# Editing a nanobody against a YlbF family regulator

The target is a YlbF family regulator from a Spirochaetota bacterium: MSDIEDIKQKAYELANSIAEHPVATRYFSLLQQMNEDEEALQLLSRLVEHGKKLNQKMESGEIDIENDPVSVELREALIEKPLVKEFVTAQNEYLGLIKEIMEILHHRLNP

The starting nanobody, numbered sequentially along its chain: DVQLQASGGGSVQAGGSLRLSCVASQNISDFSAVGWYRQVPGSQRERVALILMDLTFYAGSVEGRFTISRDNAKNSIYLQMNNLKPEDSAVYYCRAMGRYSYWGQGTQVTVSS

Backbone model:
Amino acid sequence: MSDIEDIKQKAYELANSIAEHPVATRYFSLLQQMNEDEEALQLLSRLVEHGKKLNQKMESGEIDIENDPVSVELREALIEKPLVKEFVTAQNEYLGLIKEIMEILHHRLNP
Amino acid sequence: DVQLQASGGGSVQAGGSLRLSCVASQNISDFSAVGWYRQVPGSQRERVALILMDLTFYAGSVEGRFTISRDNAKNSIYLQMNNLKPEDSAVYYCRAMGRYSYWGQGTQVTVSS
């Protein structure tokens, strides 16, 4: 009983350390700003959908991103709404931190 | 073109519960954001709940009472509404956000004292 509770306590302490890190605080602050901005939410949704389509085409090697009309339209929209780009950047940094932590756990437990 | 079909509205007494459902004509997993909105005649439509990148957000007036969920296998978005109040009476609309914003036709919820 106490051994499992000690493990849970250490997990809580790790989560607190992550939550206090600037990478996490920036991500969650921008996430809240996204939540409060309907135009930003719509632009993010367009960007995510288009990125999925581009990824499929890039795997085939058949796309010129610079001349793609939708990509040009989205780049212009991102200039006018920089919150979305800031959010995507912060999300990538946060998910990168989480991935590194998960890799440490997996490596230690499965040498 | 994406079509959303909302259902599950109805009349209940205050303190009661309802579960709204919204079925999409294409994979709901293709949308980074889905939500529920409500509108009382003469007012602007207000957002009640949102799923954005697997995280949930609620209007302050419904937090703790309403739960939004998504079932990708059933192409469905749900709103579980508990401890309903007369001020929750409205037409409820589901929304899915992709390249365009898509709306369901609405379902009426009426909560009596």

Every structure and effect described here is predicted, and none comes from a binding measurement.

1. The first mutant carries R95W in the nanobody's CDR3, where Arg95 forms a salt bridge with the target's Glu38. The edit is expected to reduce affinity, so the starting design remains the parent. No reliable bound structure emerges for the mutant. Tryptophan cannot supply the positive charge, and its rigid rings may fit poorly where a flexible arginine lay.

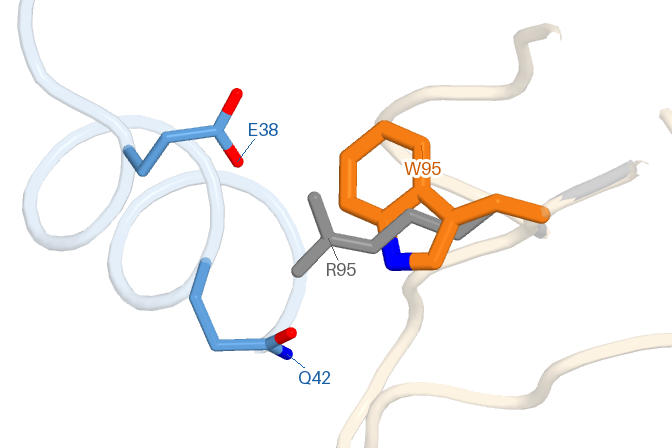
R95W, overlaid on the parent's pose near target Glu38 and Gln42, with the old side chain gray, the new one orange and target residues blue. The close-ups each come from a single predicted structure, whose polar contacts are dashed; only those that persist from model to model count as bonds in the text.

2. R99H changes a CDR3 arginine that hydrogen-bonds through its backbone to target Gln42 and Glu49 and forms a salt bridge with target Glu73. This mutant scores above the parent and takes its place. His99 keeps the backbone bonds but gives up the salt bridge, while the binder's Arg47 stops packing against target Asn35. The contacts do not explain the gain, though they suggest the Glu73 pairing is dispensable.

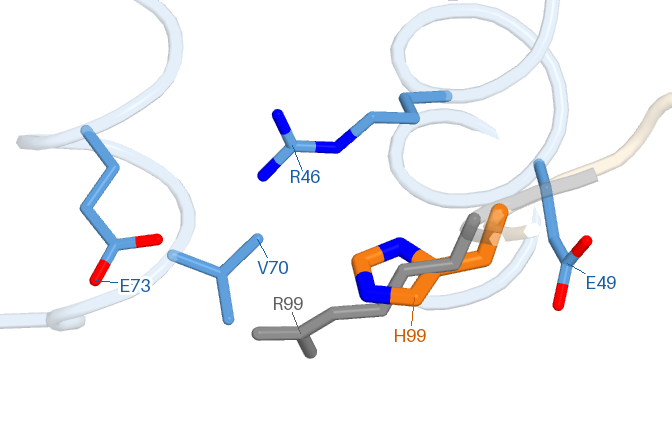
R99H beside target Arg46, Glu49, Val70 and Glu73.

3. Further along CDR3, S101T adds a methyl group to a serine that hydrogen-bonds to target Gln42. The change is computed to be unfavorable and is dropped. Thr101 makes the same bond, so the cause is unclear; a branched side chain may sit less comfortably here.

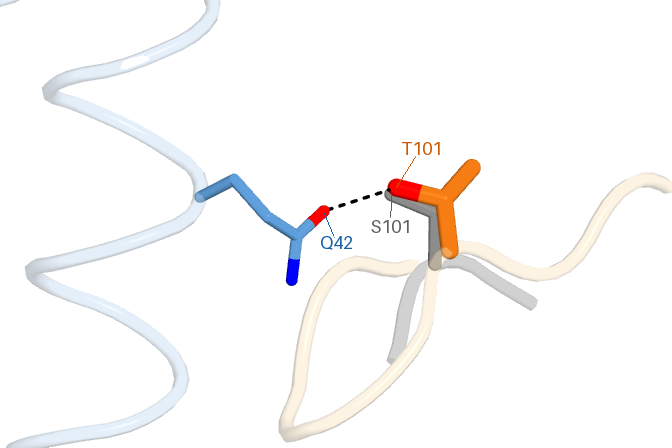
S101T next to target Gln42.

4. D30Y and A33V arrive together in CDR1. Asp30 only grazes target Lys52, and Ala33 has no consistent contact. The pair is expected to enhance affinity, and both edits enter the parent. Tyr30 rests against Lys52, and Val33 brushes target Leu41 and Ser45, although hydrogen bonds from binder Ser32 to target Ser45 and from binder Tyr37 to target Glu38 disappear. An aromatic ring suits the long hydrocarbon stem of a lysine, but neither edit can be credited alone.

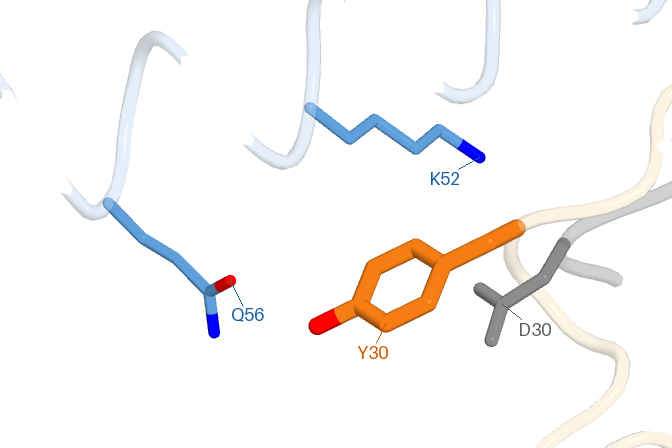
D30Y with target Lys52 and Gln56.

5. S32F puts a large ring in place of a CDR1 serine that sits against target Val48. The mutant scores far below the parent. Phe32 still meets Val48 but finds no new partner. The likely trouble is space, since serine already reaches the target helix and a ring needs much more room.

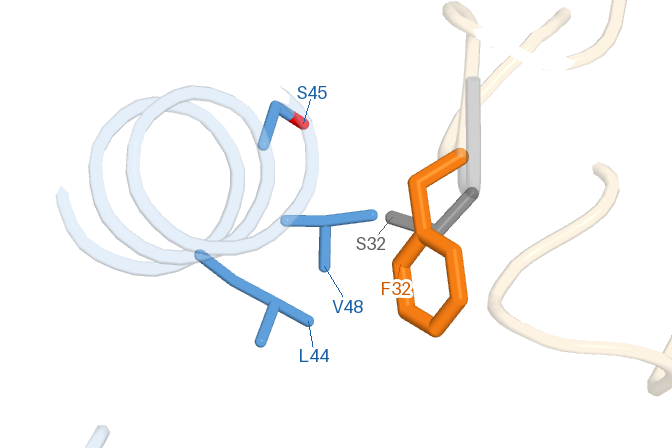
S32F near target Leu44, Ser45 and Val48.

6. R95Q returns to the CDR3 arginine paired with target Glu38, this time with a neutral polar side chain. A large reduction in affinity is expected. Gln95, shorter and uncharged, holds no lasting contact with the target. With tryptophan also unfavorable here, the simplest reading is that the salt bridge itself matters.

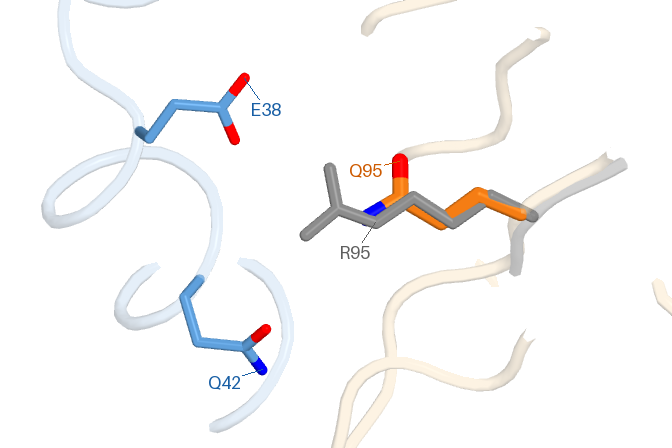
R95Q with target Glu38 and Gln42.

7. G98Y gives a side chain to the CDR3 glycine whose backbone hydrogen-bonds to target Gln42. This is computed to be strongly unfavorable, and the mutant has no dependable pose. Glycine can adopt backbone angles and approach distances that other residues cannot, and either could be what the loop needs.

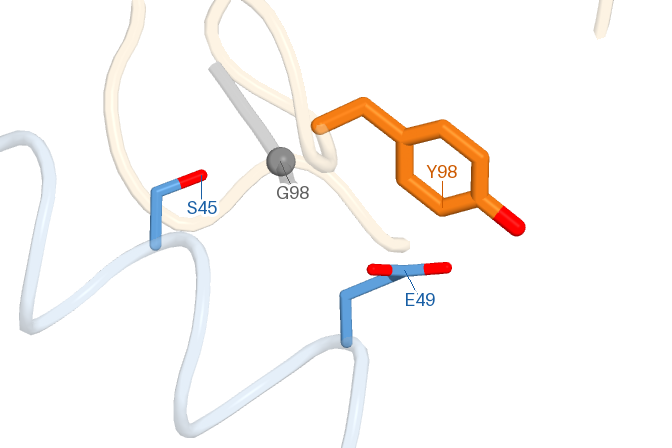
G98Y near target Ser45 and Glu49.

8. In CDR2, L55F replaces a leucine that lies against target Leu31. The mutant scores above the parent, and the edit is carried forward. Phe55 keeps Leu31 and also reaches target Tyr27 and Phe28. The broader, flat side chain probably covers more of this aromatic, hydrophobic patch than leucine can.

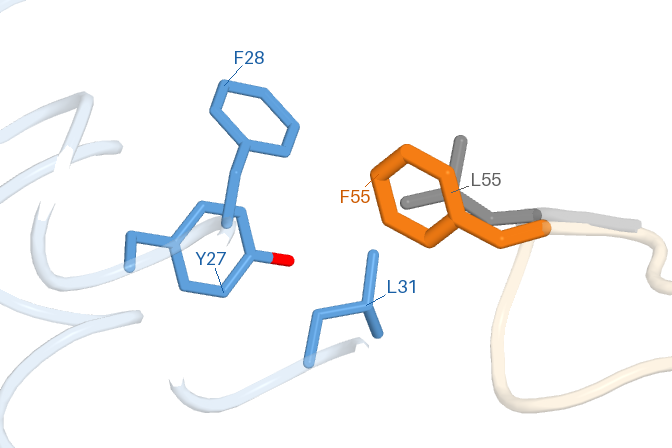
L55F with target Tyr27, Phe28 and Leu31.

9. This mutant combines V33L in CDR1 with L52V in CDR2. Val33 lightly touches target Leu41 and Ser45, while Leu52 nestles against target Leu31, Met34 and Leu41. Together the edits are expected to reduce affinity sharply, and neither is kept. No trustworthy complex is predicted. Leu33 might crowd the interface and Val52 might leave a gap, but their effects cannot be separated.

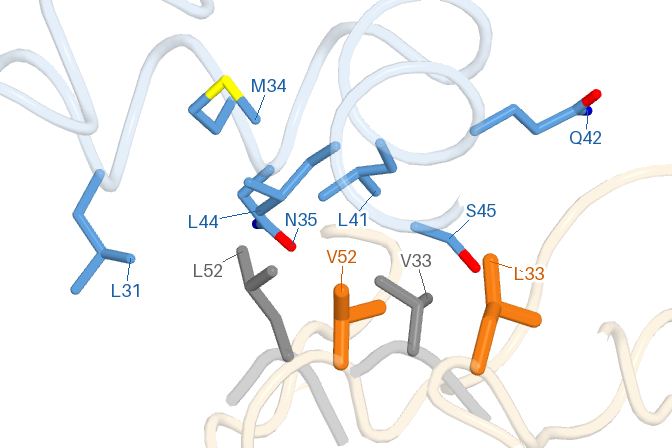
L52V and V33L among target Leu31, Met34, Asn35, Leu41, Gln42, Leu44 and Ser45.

10. F55Y adds a hydroxyl to the CDR2 ring that covers target Tyr27, Phe28 and Leu31. The mutant scores about level with the parent, which keeps Phe55. Tyr55 touches the same residues, suggesting that the ring does the work and the hydroxyl is simply tolerated.

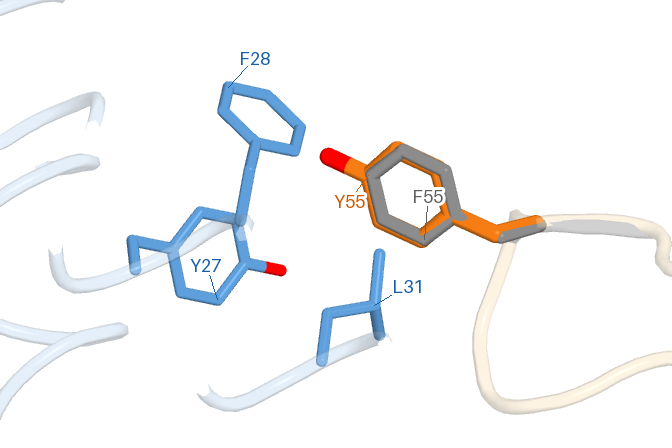
F55Y against target Tyr27, Phe28 and Leu31.

11. F57S and G98K are made together. Phe57 in CDR2 leans on target Leu31 and Asn35, and Gly98 in CDR3 bonds through its backbone to target Gln42. The combination is computed to be highly unfavorable, and no convincing binding pose is found. Serine removes a packing surface, while lysine fills a position where tyrosine has already fared badly. Either could be responsible.

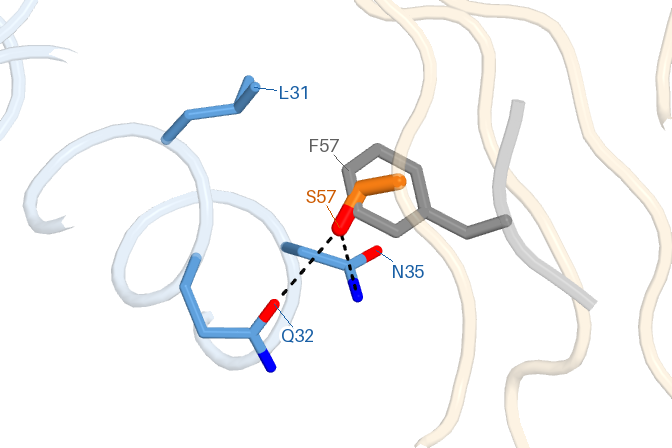
F57S near target Leu31, Gln32 and Asn35.

12. F31R introduces a positive charge in CDR1, where Phe31 makes only glancing contact with target Glu49. The result scores well below the parent, with no reliable placement on the target. So faint a contact hardly explains the size of the drop. The ring may support the shape of the binder's own loop, or arginine may be repelled by the nearby target Lys52.

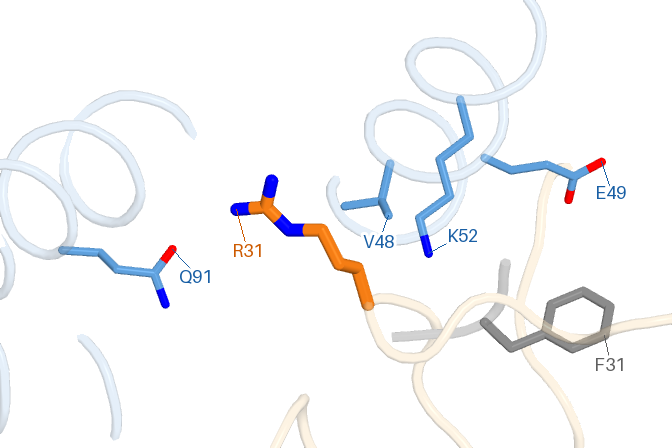
F31R, overlaid on the parent's pose, with target Val48, Glu49, Lys52 and Gln91.

13. M53L exchanges one hydrophobic residue for another in CDR2, where Met53 packs against target Leu44 and Phe87. Affinity is expected to stay much the same, and the parent retains methionine. Leu53 holds on to Phe87 but loses Leu44, so this spot seems to allow some variation in the shape of a nonpolar side chain.

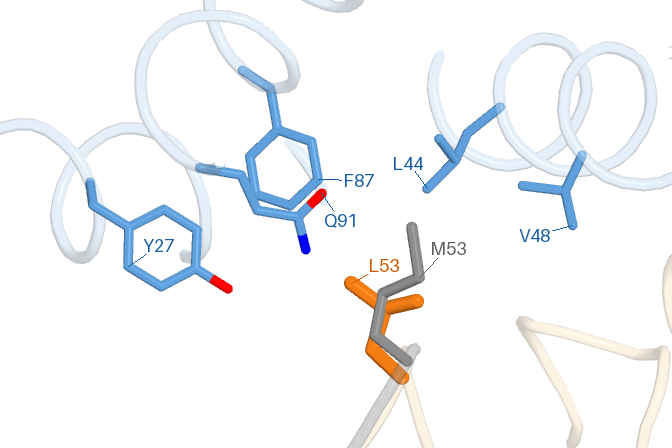
M53L among target Tyr27, Leu44, Val48, Phe87 and Gln91.

14. F31Y is a conservative change to the CDR1 phenylalanine that skims target Glu49. It is computed to be roughly neutral and is not adopted. Tyr31 touches Glu49 just as lightly. Set beside the arginine mutant, this suggests that an aromatic ring is useful here even with little direct contact.

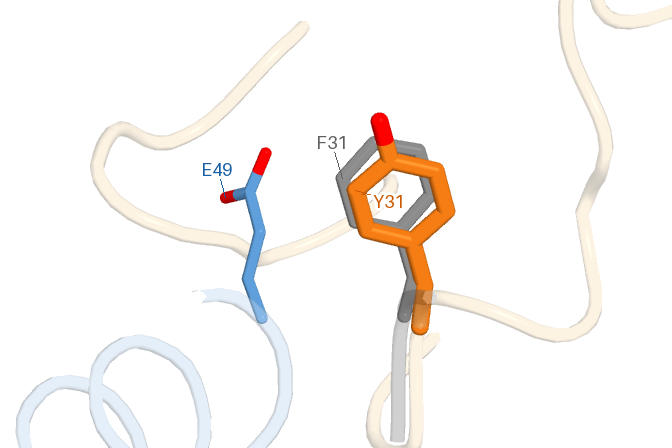
F31Y beside target Glu49.

15. L52I moves the branch point of the CDR2 leucine that contacts target Leu31, Met34 and Leu41. Mutant and parent score about the same, so Leu52 stays. Ile52 keeps Leu31 and Leu41 and trades Met34 for Asn35, while the binder's framework Arg47 regains a salt bridge with target Glu38 that it had in the starting design. Similar hydrophobic volume appears to serve equally well.

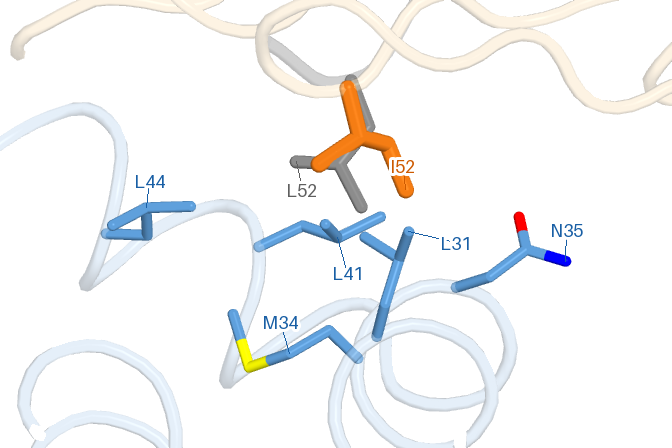
L52I with target Leu31, Met34, Asn35, Leu41 and Leu44.

16. S101K places a long, charged side chain at the CDR3 serine that hydrogen-bonds to target Gln42. Affinity is expected to fall. Lys101 finds no stable partner. Elsewhere, binder Val33 settles against target Leu41, and binder Tyr37 and Arg47 both engage target Glu38, yet these gains do not make up the difference. Since threonine keeps the bond and is also unfavorable, serine's small size may count along with its hydroxyl.

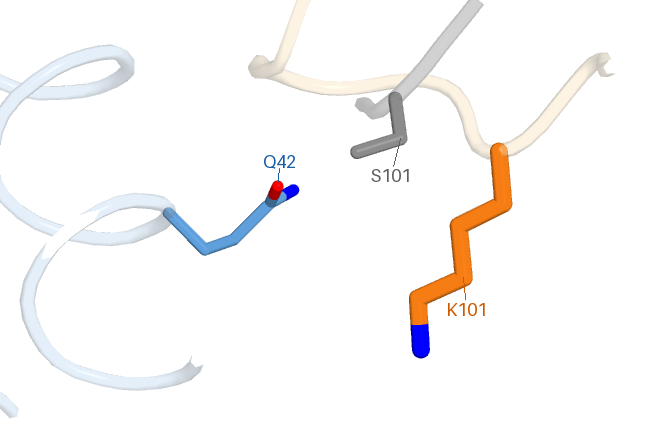
S101K next to target Gln42.

17. F57H swaps the CDR2 ring lying on target Leu31 and Asn35 for a smaller, more polar one. This mutant scores below the parent. His57 stays with Asn35 but lets go of Leu31, while binder His99 picks up a contact with target Arg46. Losing hydrophobic cover over Leu31 is the likely cost, and it may also have contributed in the double mutant containing F57S.

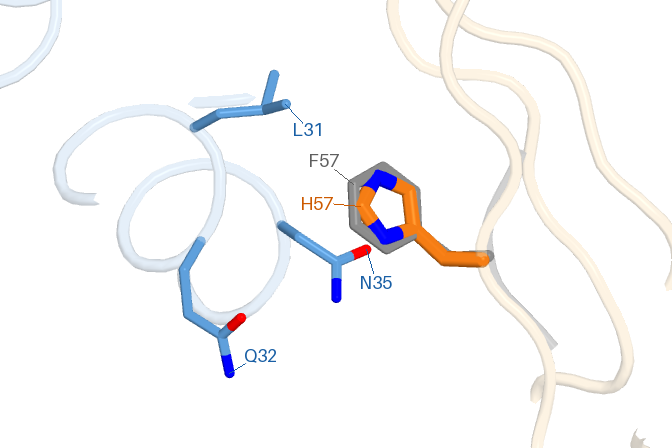
F57H near target Leu31, Gln32 and Asn35.

18. H99S shrinks the CDR3 histidine, whose backbone hydrogen-bonds to target Glu49 in the current parent. The computed effect is about neutral, and His99 remains. Ser99 keeps the backbone bond and adds a side-chain bond to Glu49. In CDR1, however, Tyr30 loses a hydrogen bond to target Gln56 and Ser32 comes away from target Val48. These changes may offset each other, and the backbone bond persists with every residue tried here.

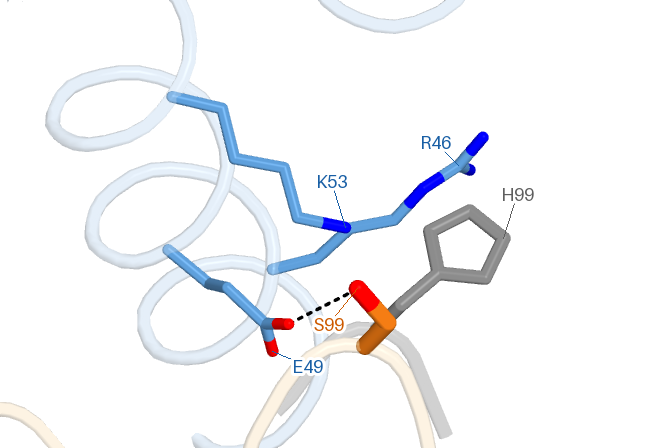
H99S with target Arg46, Glu49 and Lys53.

19. V33Y enlarges the CDR1 valine that just reaches target Leu41 and Ser45. The edit is expected to reduce affinity greatly. Tyr33 does pack against Leu41, but binder Met97 loses that residue, binder Met53 loses target Leu44, and binder Ser29 loses its backbone bond to target Lys52. The ring probably acts as a wedge, disturbing contacts in all three loops.

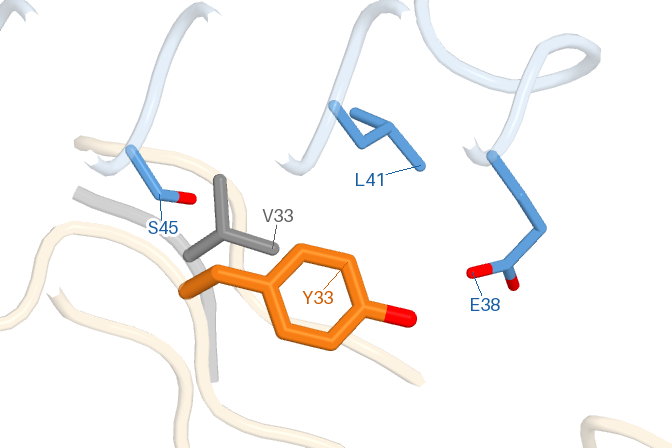
V33Y near target Glu38, Leu41 and Ser45.

The best design overall is mutant 8, which carries D30Y, A33V, L55F and R99H. It scores far above the starting nanobody, with moderate confidence in its predicted interface.

Its sequence is: DVQLQASGGGSVQAGGSLRLSCVASQNISYFSVVGWYRQVPGSQRERVALILMDFTFYAGSVEGRFTISRDNAKNSIYLQMNNLKPEDSAVYYCRAMGHYSYWGQGTQVTVSS

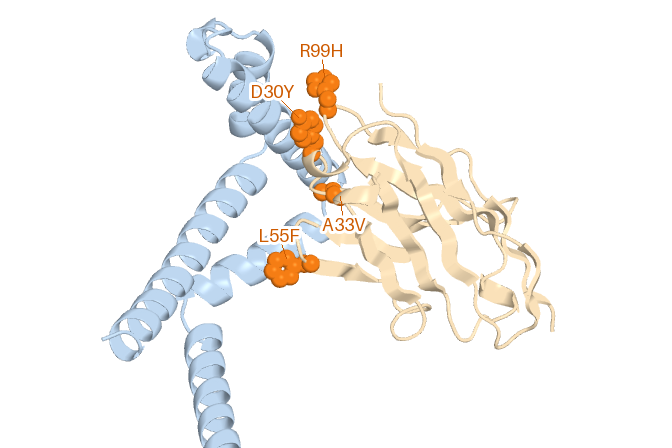
The whole final complex, with the target pale blue, the binder pale orange and side chains that differ from the start shown as orange spheres.

Against this helical surface, the predictions favor hydrophobic cover from CDR2. Binder position 55 does best with an aromatic ring, phenylalanine or tyrosine, over target Tyr27, Phe28 and Leu31. Position 57 prefers phenylalanine to histidine against target Leu31 and Asn35. Medium-sized nonpolar residues suit the positions nearby: leucine or isoleucine at 52, facing target Leu31 and Leu41, and methionine or leucine at 53, facing target Phe87.

In CDR3, the predictions favor arginine at 95 for the salt bridge with target Glu38, along with glycine at 98 and serine at 101 for hydrogen bonds to target Gln42. Position 99 binds target Glu49 through its backbone and accepts histidine or serine. Binder Met97, against target Leu41 and Gln42, also belongs to the modelled interface, as do framework Arg47 at target Asn35 and CDR1 Ser29 at target Lys52, though none of them was varied.

In CDR1, the favored arrangement has tyrosine at 30, lying along target Glu49, Lys52 and Lys53 and bonding to Gln56, together with valine at 33; their benefit is seen only as a pair. Position 31 does well with an aromatic ring, and position 32 with its small serine. The predictions argue against bulky rings at binder positions 32, 33 and 98, arginine at 31, larger residues at 101 and loss of the positive charge at 95.